# Antibody mutations at the surface of a SUI1 domain-containing protein

The target was a bacterial SUI1 domain-containing protein: MSKGDIIYSSDGSGKNIAKKKKKASYADIVPSETTLKLRIEKKGRGGKSVTVVFELPENPEYFKKLSKSLKSLCGTGGSFKDNQIEIQGDQREKIRPHLEKLGFIVKG

The starting Fv, with VH and VL each numbered sequentially, was: VH: QVQLVESGGGVVRPGRSLRLSCAASGFTFSDHDMNWVRQAPGKGLEWVAYIEKVVLFTYYRDSVKGRFTISRDDSKNTLYLQMNSLRTEDTAVYYCARRNRIPIGPRYLYDITDVWGLGTTVTVSS VL: DIVMTQSPLSLSVTPGEPASISCRSSQSLSYTGIGNYLDWYLQKPGHSPQLLIYLGSKRFSGVPDRFSGSGSGTEYTLKISRVEAEDVGVYYCMQSRRVPVTFGQGTKLEIK

Structure prediction before any mutation:
Amino acid sequence: MSKGDIIYSSDGSGKNIAKKKKKASYADIVPSETTLKLRIEKKGRGGKSVTVVFELPENPEYFKKLSKSLKSLCGTGGSFKDNQIEIQGDQREKIRPHLEKLGFIVKG
Amino acid sequence: QVQLVESGGGVVRPGRSLRLSCAASGFTFSDHDMNWVRQAPGKGLEWVAYIEKVVLFTYYRDSVKGRFTISRDDSKNTLYLQMNSLRTEDTAVYYCARRNRIPIGPRYLYDITDVWGLGTTVTVSS
Amino acid sequence: DIVMTQSPLSLSVTPGEPASISCRSSQSLSYTGIGNYLDWYLQKPGHSPQLLIYLGSKRFSGVPDRFSGSGSGTEYTLKISRVEAEDVGVYYCMQSRRVPVTFGQGTKLEIK
Repeated sequence: MSKGDIIYSSDGSGKNIAKKKKKASYADIVPSETTLKLRIEKKGRGGKSVTVVFELPENPEYFKKLSKSLKSLCGTGGSFKDNQIEIQGDQREKIRPHLEKLGFIVKG
Repeated sequence: QVQLVESGGGVVRPGRSLRLSCAASGFTFSDHDMNWVRQAPGKGLEWVAYIEKVVLFTYYRDSVKGRFTISRDDSKNTLYLQMNSLRTEDTAVYYCARRNRIPIGPRYLYDITDVWGLGTTVTVSS
Repeated sequence: DIVMTQSPLSLSVTPGEPASISCRSSQSLSYTGIGNYLDWYLQKPGHSPQLLIYLGSKRFSGVPDRFSGSGSGTEYTLKISRVEAEDVGVYYCMQSRRVPVTFGQGTKLEIK
């Protein structure tokens, strides 16, 4: 098994109580086992740059929080949508070293 | 005028819990990420945990994951460390430390740890 | 984890003489555009640590110019051009390139 093993909550099996699945349906994010990708997109008629962090594992709560952290880091707007993080402008120079410090593998 | 003052240390037996507090003053606490760093008797410095401002992401050294919880209350200018299932190797002076983000040229950022508290002593012994 | 290794672990210096402390990391601490993620701290006897040098070579506010830092990649040096009595204590290098943040073992500086 690679260093990329996922830590997650599991529901019981065979002896489940009726109230399984209390919103802990996603694996925990372990940065050192997670690859994130960056790209630049142009949006709108003005062609304004947007930095996109994509190929995120499914954990909307985690990545919605990460998007707010990246907005704060960059001092600009952004959103979490379609399991991707968007940050206004070309912010790769602030985002990449920050994500790498946290232990993520960052490509793009 | 910038100050960090830790409290909550003490002597406890293995398996018990303690909660450390760090009172911040003289700066806008909510603008800063915060650390806990410890120093065992006669030993060097060891980073324990870090919490981001605003969104409160937390990071821990492996030896304390699952046992320690870093948290903050920005309305009280206070950083916390909840220490559960304490072990003798957790014996140390615990420092609260402020991170400060500085610009490097027009495009980059760097974090320094520029303010340290006085420390509070935790002793875990039978 | 990035392992930080200091040498020497202890040194005794005649006042007015130079001192040099080295720090090695198990991985490069350099990042193009930012610099070197290596900071130096002094912990004077009975005190909390204080920042001396950041980014490998930049003196923090109020730090005397007899302190200088150099190096890149995996090898870094702190130099004190003329040691004074107030410089006594334990010196630590620290990397913040990767979580977990890690320190060297410390170098105790004493006056002969």

All structures and binding outcomes here were predicted in silico from a model's assessment of the interface, and none was measured.

## CDR-H2, CDR-L1 and CDR-H3 along the target helices

The first candidate, VH Glu52Asp, was predicted to bind about as well as the starting design, which remained the incumbent. In CDR-H2, Glu52 had formed a hydrogen bond with target Ser69. Aspartate kept the charge but, being a methylene shorter, hardly reached the serine. Packing was also lost between VH Phe57 and target Ser69, and between VL Val99 and target Lys101, apparently at little cost.

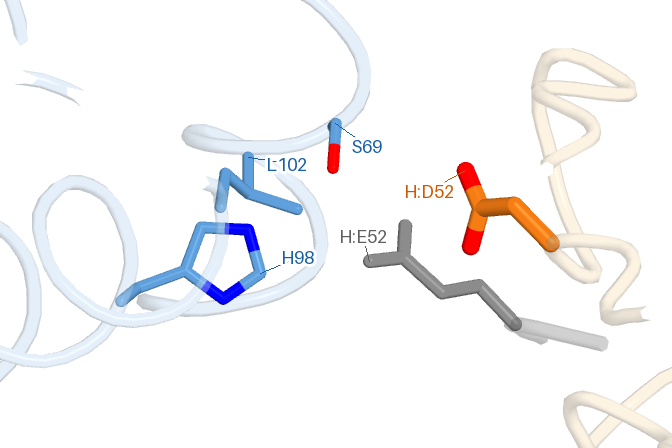
VH Glu52Asp is shown with the old side chain in gray, the new one in orange and target Ser69, His98 and Leu102 in blue. Each close-up shows one of several predicted models, with close polar atoms joined by dashes; the text counts only contacts that most of the models share.

VL Tyr37Arg was predicted to bind far worse and was dropped. The CDR-L1 tyrosine had rested against target Lys101, and with arginine the model could not place the antibody reliably. Repulsion between arginine and lysine was a plausible cause, although there was no dependable structure to check it against.

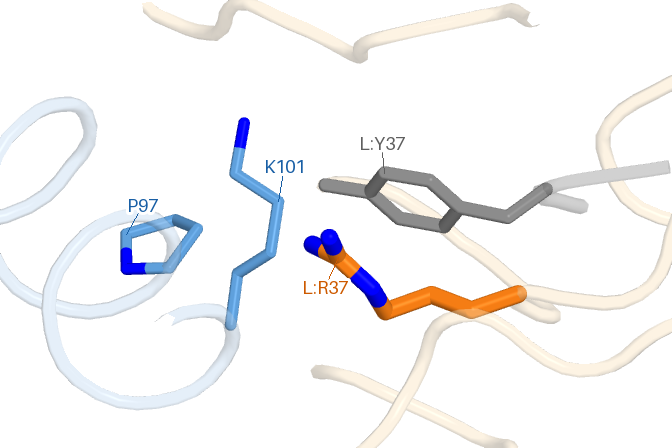
VL Tyr37Arg is shown with target Pro97 and Lys101.

The predicted effect of VH Tyr108Trp was neutral, so the incumbent stayed. Both aromatic side chains lay against target Glu93, although the binding pose moved with tryptophan. This part of CDR-H3 seemed to accommodate a larger ring without profiting from it.

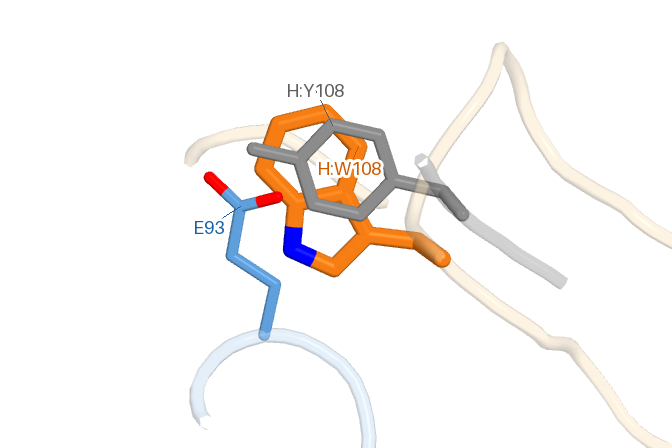
VH Tyr108Trp is shown with target Glu93.

With VL Tyr31Asn, the antibody was less likely to bind, by the model, and tyrosine was retained. Its ring had covered target Pro97, a common pairing in which proline sits against an aromatic face. The asparagine candidate yielded no trustworthy pose, so the loss of that packing surface could only be inferred as the cause.

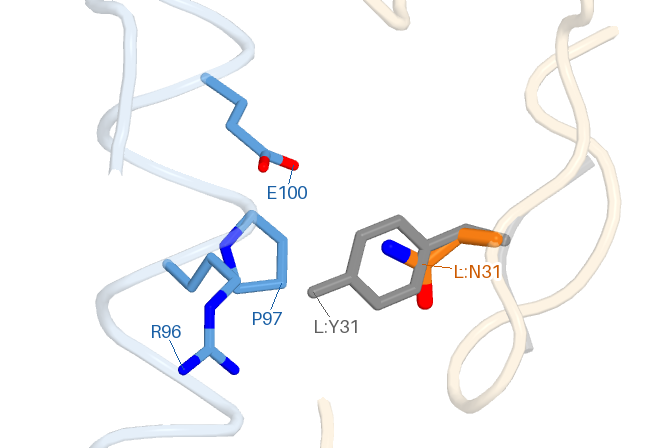
VL Tyr31Asn appears beside target Arg96, Pro97 and Glu100.

VH Val55Thr left predicted binding essentially unchanged and was not kept. Threonine has nearly the same branched shape as valine, with a hydroxyl in place of a methyl, and it touched target Lys68 and Ser69 just as valine had. A little polarity appeared acceptable here when the size was preserved.

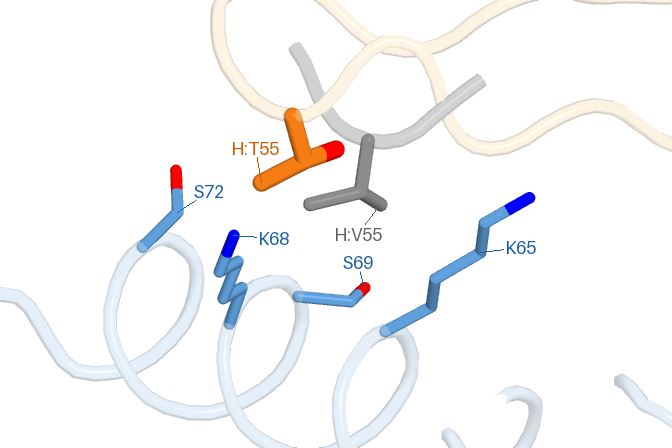
VH Val55Thr is shown with target Lys65, Lys68, Ser69 and Ser72.

## Loop positions beside the contacts in CDR-H2 and CDR-L3

VH Leu56Gly was predicted to bind better, and this candidate became the incumbent. Neither leucine nor glycine made a persistent contact with the target, so the contacts did not explain the gain. Glycine permits backbone angles that other residues disfavor, and it may have eased the CDR-H2 turn between the contacting residues Val55 and Phe57.

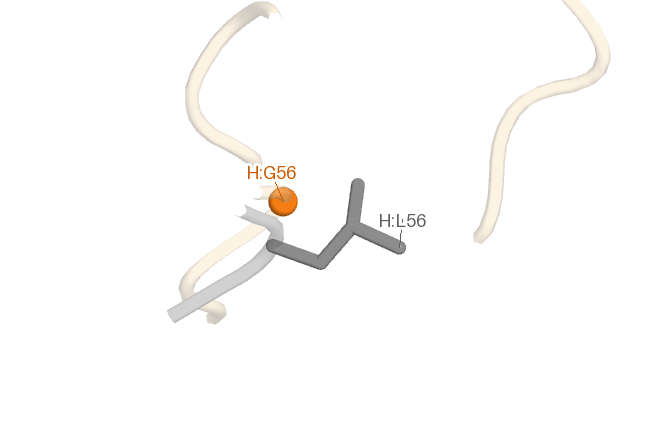
VH Leu56Gly is shown with no target residue near enough to draw.

Added to that design, VL Pro100Lys was predicted to stabilize the complex and was also carried forward. This CDR-L3 position had no consistent contact with the target before or after, but its neighbor, VL Val99, gained packing against target Leu102. Proline restricts the backbone, so removing it may have let the valine settle closer. Whether lysine itself mattered was unresolved.

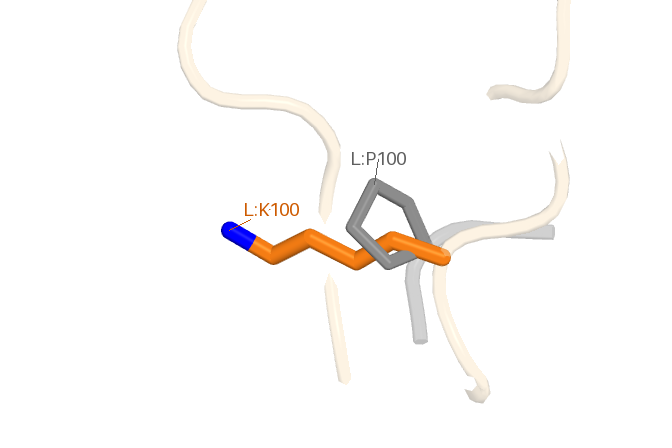
VL Pro100Lys is shown without target residues, as none lies close by.

## CDR-H3 at target Glu93

The candidate carrying VH Arg107Tyr was about as likely to bind as the incumbent, by the model, and arginine stayed. Arg107 had both lain against target Glu93 and formed a salt bridge with it, whereas tyrosine kept only the packing. Either the charge pair contributed little, as is common for exposed salt bridges, or the ring made up for its loss.

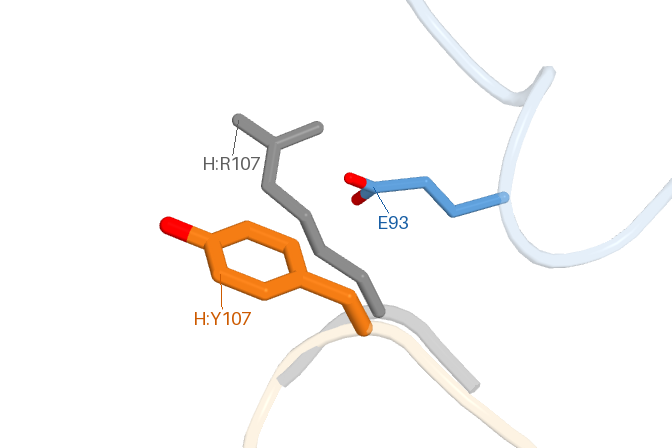
VH Arg107Tyr is shown with target Glu93, the old binder superimposed on the new pose.

## CDR-H2 on the helix from target Tyr62 to Ser69

VH Phe57Asp was predicted to destabilize the complex severely and was discarded. The phenyl ring had nestled against target Tyr62, Lys65 and Leu66, whereas aspartate only grazed Lys65. A nearby lysine can make an acid look attractive, but its long hydrocarbon stem, together with tyrosine and leucine, offers a largely nonpolar surface. A short, charged side chain was probably unable to cover it.

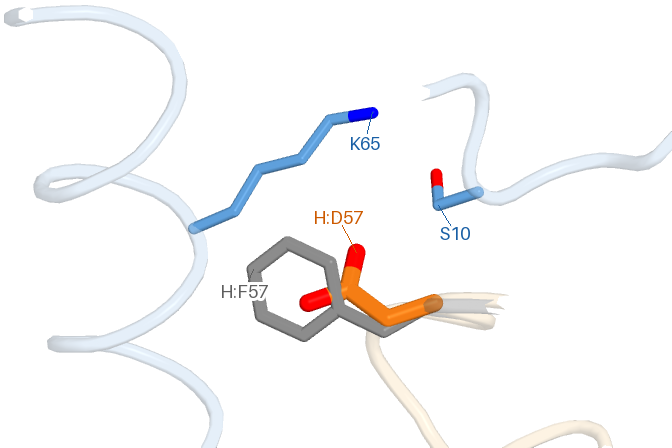
VH Phe57Asp is shown with target Ser10 and Lys65, the old binder overlaid on the new pose.

At the same position, VH Phe57Leu was predicted to bind worse than the incumbent, which kept its phenylalanine. Leucine still reached target Tyr62, Lys65 and Leu66, so no lost partner accounted for the decline. Taken with the larger penalty for aspartate, this suggested that hydrophobic character supplied part of what the patch needed and that a broad, flat ring fitted it better.

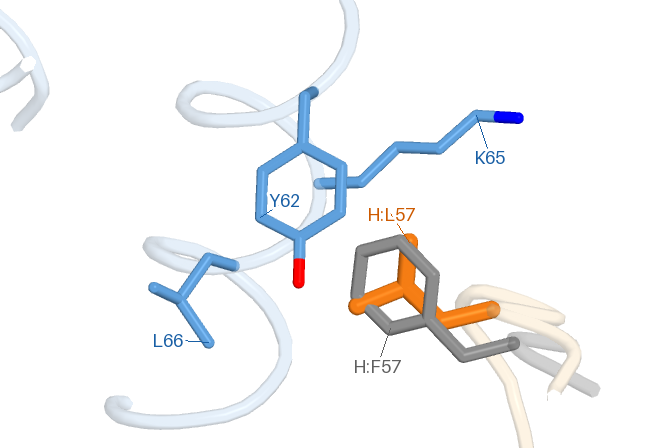
VH Phe57Leu appears with target Tyr62, Lys65 and Leu66.

For VH Val55Phe, the predicted effect was negative, and valine remained. In the incumbent, Val55 now sat against target Lys65 and Lys68, while phenylalanine met Lys68 and Ser69 instead. Since threonine had been tolerated earlier, the position seemed to prefer a compact, branched side chain. An aromatic ring that suited VH position 57 was apparently too bulky just two residues away.

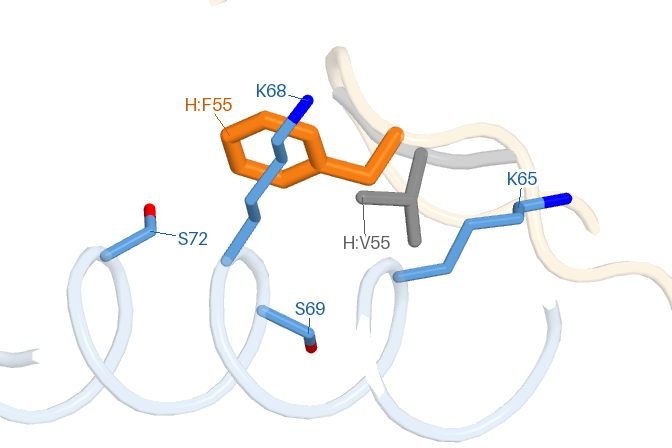
VH Val55Phe is shown with target Lys65, Lys68, Ser69 and Ser72.

## The CDR3 loops on the helix from target Glu93 to Leu102

VH Arg99Glu was predicted to bind better and joined the mutations in the incumbent. In CDR-H3, Arg99 had held a positive charge close to target Lys101, and glutamate replaced that pairing with a salt bridge. Elsewhere, VH Tyr59 gained a hydrogen bond to the backbone of target Leu102, and VL Arg97 gained packing against target Glu100. Turning repulsion into attraction was the likeliest explanation, perhaps helped by closer seating of the surrounding loops.

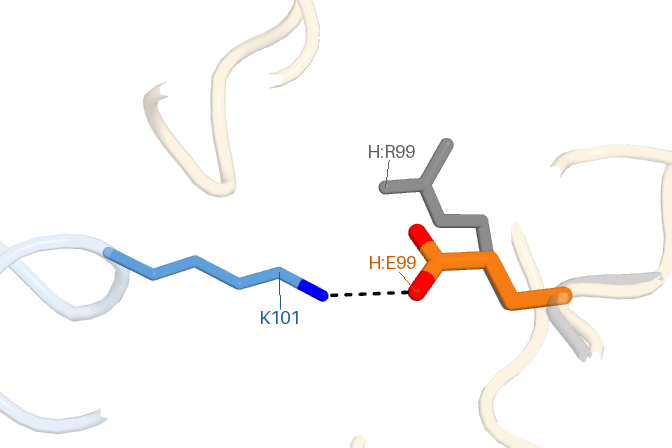
VH Arg99Glu is shown with target Lys101, the old binder superimposed on the new pose.

VL Arg97Lys made no appreciable difference to predicted binding and was not adopted. The CDR-L3 arginine had leaned on target Glu100 and formed a salt bridge with it. Lysine, despite having the same charge, lost that partner and merely brushed target Lys101. The interaction with Glu100 therefore looked dispensable.

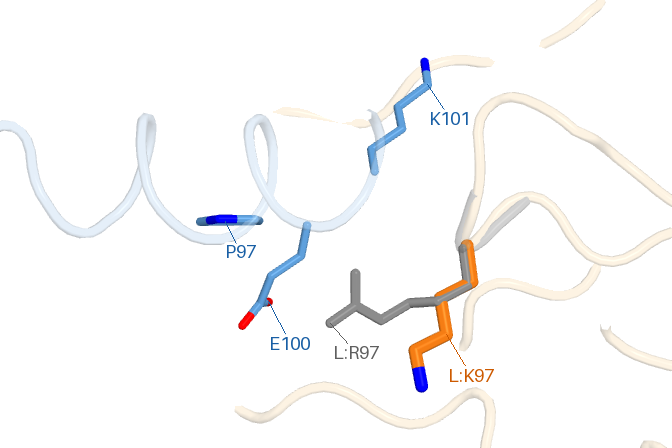
VL Arg97Lys appears beside target Pro97, Glu100 and Lys101.

VH Arg107Tyr, now tested in the incumbent carrying VH Glu99, again had a neutral predicted effect and was left out. As before, tyrosine preserved the packing against target Glu93 and gave up the salt bridge. The same result in both backgrounds strengthened the inference that this position did not require a positive charge.

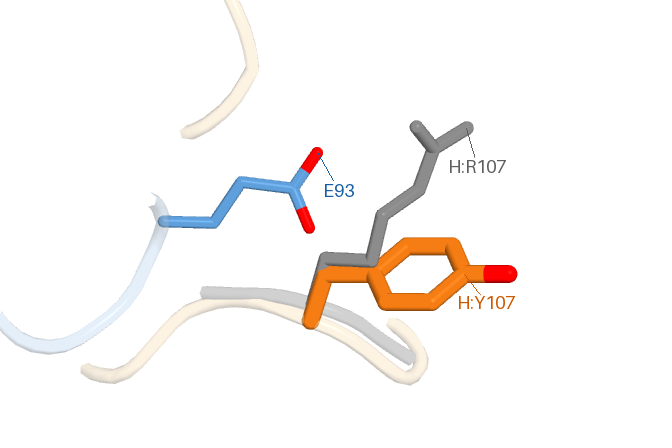
VH Arg107Tyr is shown next to target Glu93.

## The whole interface

The best design combined VH Leu56Gly, VH Arg99Glu and VL Pro100Lys, and it was predicted to bind far better than the start, with a confidently modelled interface.

Its sequence was: VH: QVQLVESGGGVVRPGRSLRLSCAASGFTFSDHDMNWVRQAPGKGLEWVAYIEKVVGFTYYRDSVKGRFTISRDDSKNTLYLQMNSLRTEDTAVYYCARENRIPIGPRYLYDITDVWGLGTTVTVSS VL: DIVMTQSPLSLSVTPGEPASISCRSSQSLSYTGIGNYLDWYLQKPGHSPQLLIYLGSKRFSGVPDRFSGSGSGTEYTLKISRVEAEDVGVYYCMQSRRVKVTFGQGTKLEIK

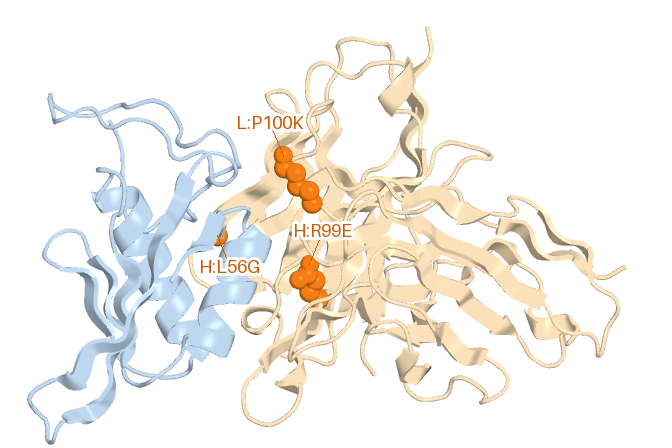
The final complex is shown with the target in pale blue, the binder in pale orange and the side chains that differ from the start as orange spheres.

On the helix carrying target Tyr62, Lys65 and Leu66, the predictions favored an aromatic ring at VH position 57, where leucine was worse and aspartate far worse. Beside it, they favored a compact valine or threonine at VH position 55 over a bulky ring.

On the other contacted helix, they favored acidic partners for target Lys101, supplied by VH Glu99 and Asp111, and the ring of VL Tyr31 against target Pro97. VL Val99 held target Lys101 through a backbone hydrogen bond and, with VH Tyr59, covered target Leu102, while VH Leu109 spanned target Leu73 and Lys94. Tyrosine was much preferred to arginine at VL position 37 in the starting design, although it was no longer among the final contacts. Just outside the contact surface, glycine was favored over leucine at VH position 56 and lysine over proline at VL position 100, possibly through loop shape.

The salt bridges to target Glu93 and Glu100 could each be given up with little predicted change. What the predictions disfavored was a positive charge facing target Lys101 from VH position 99 or VL position 37, extra bulk at VH position 55, and removal of the aromatic rings at VH position 57 and VL position 31.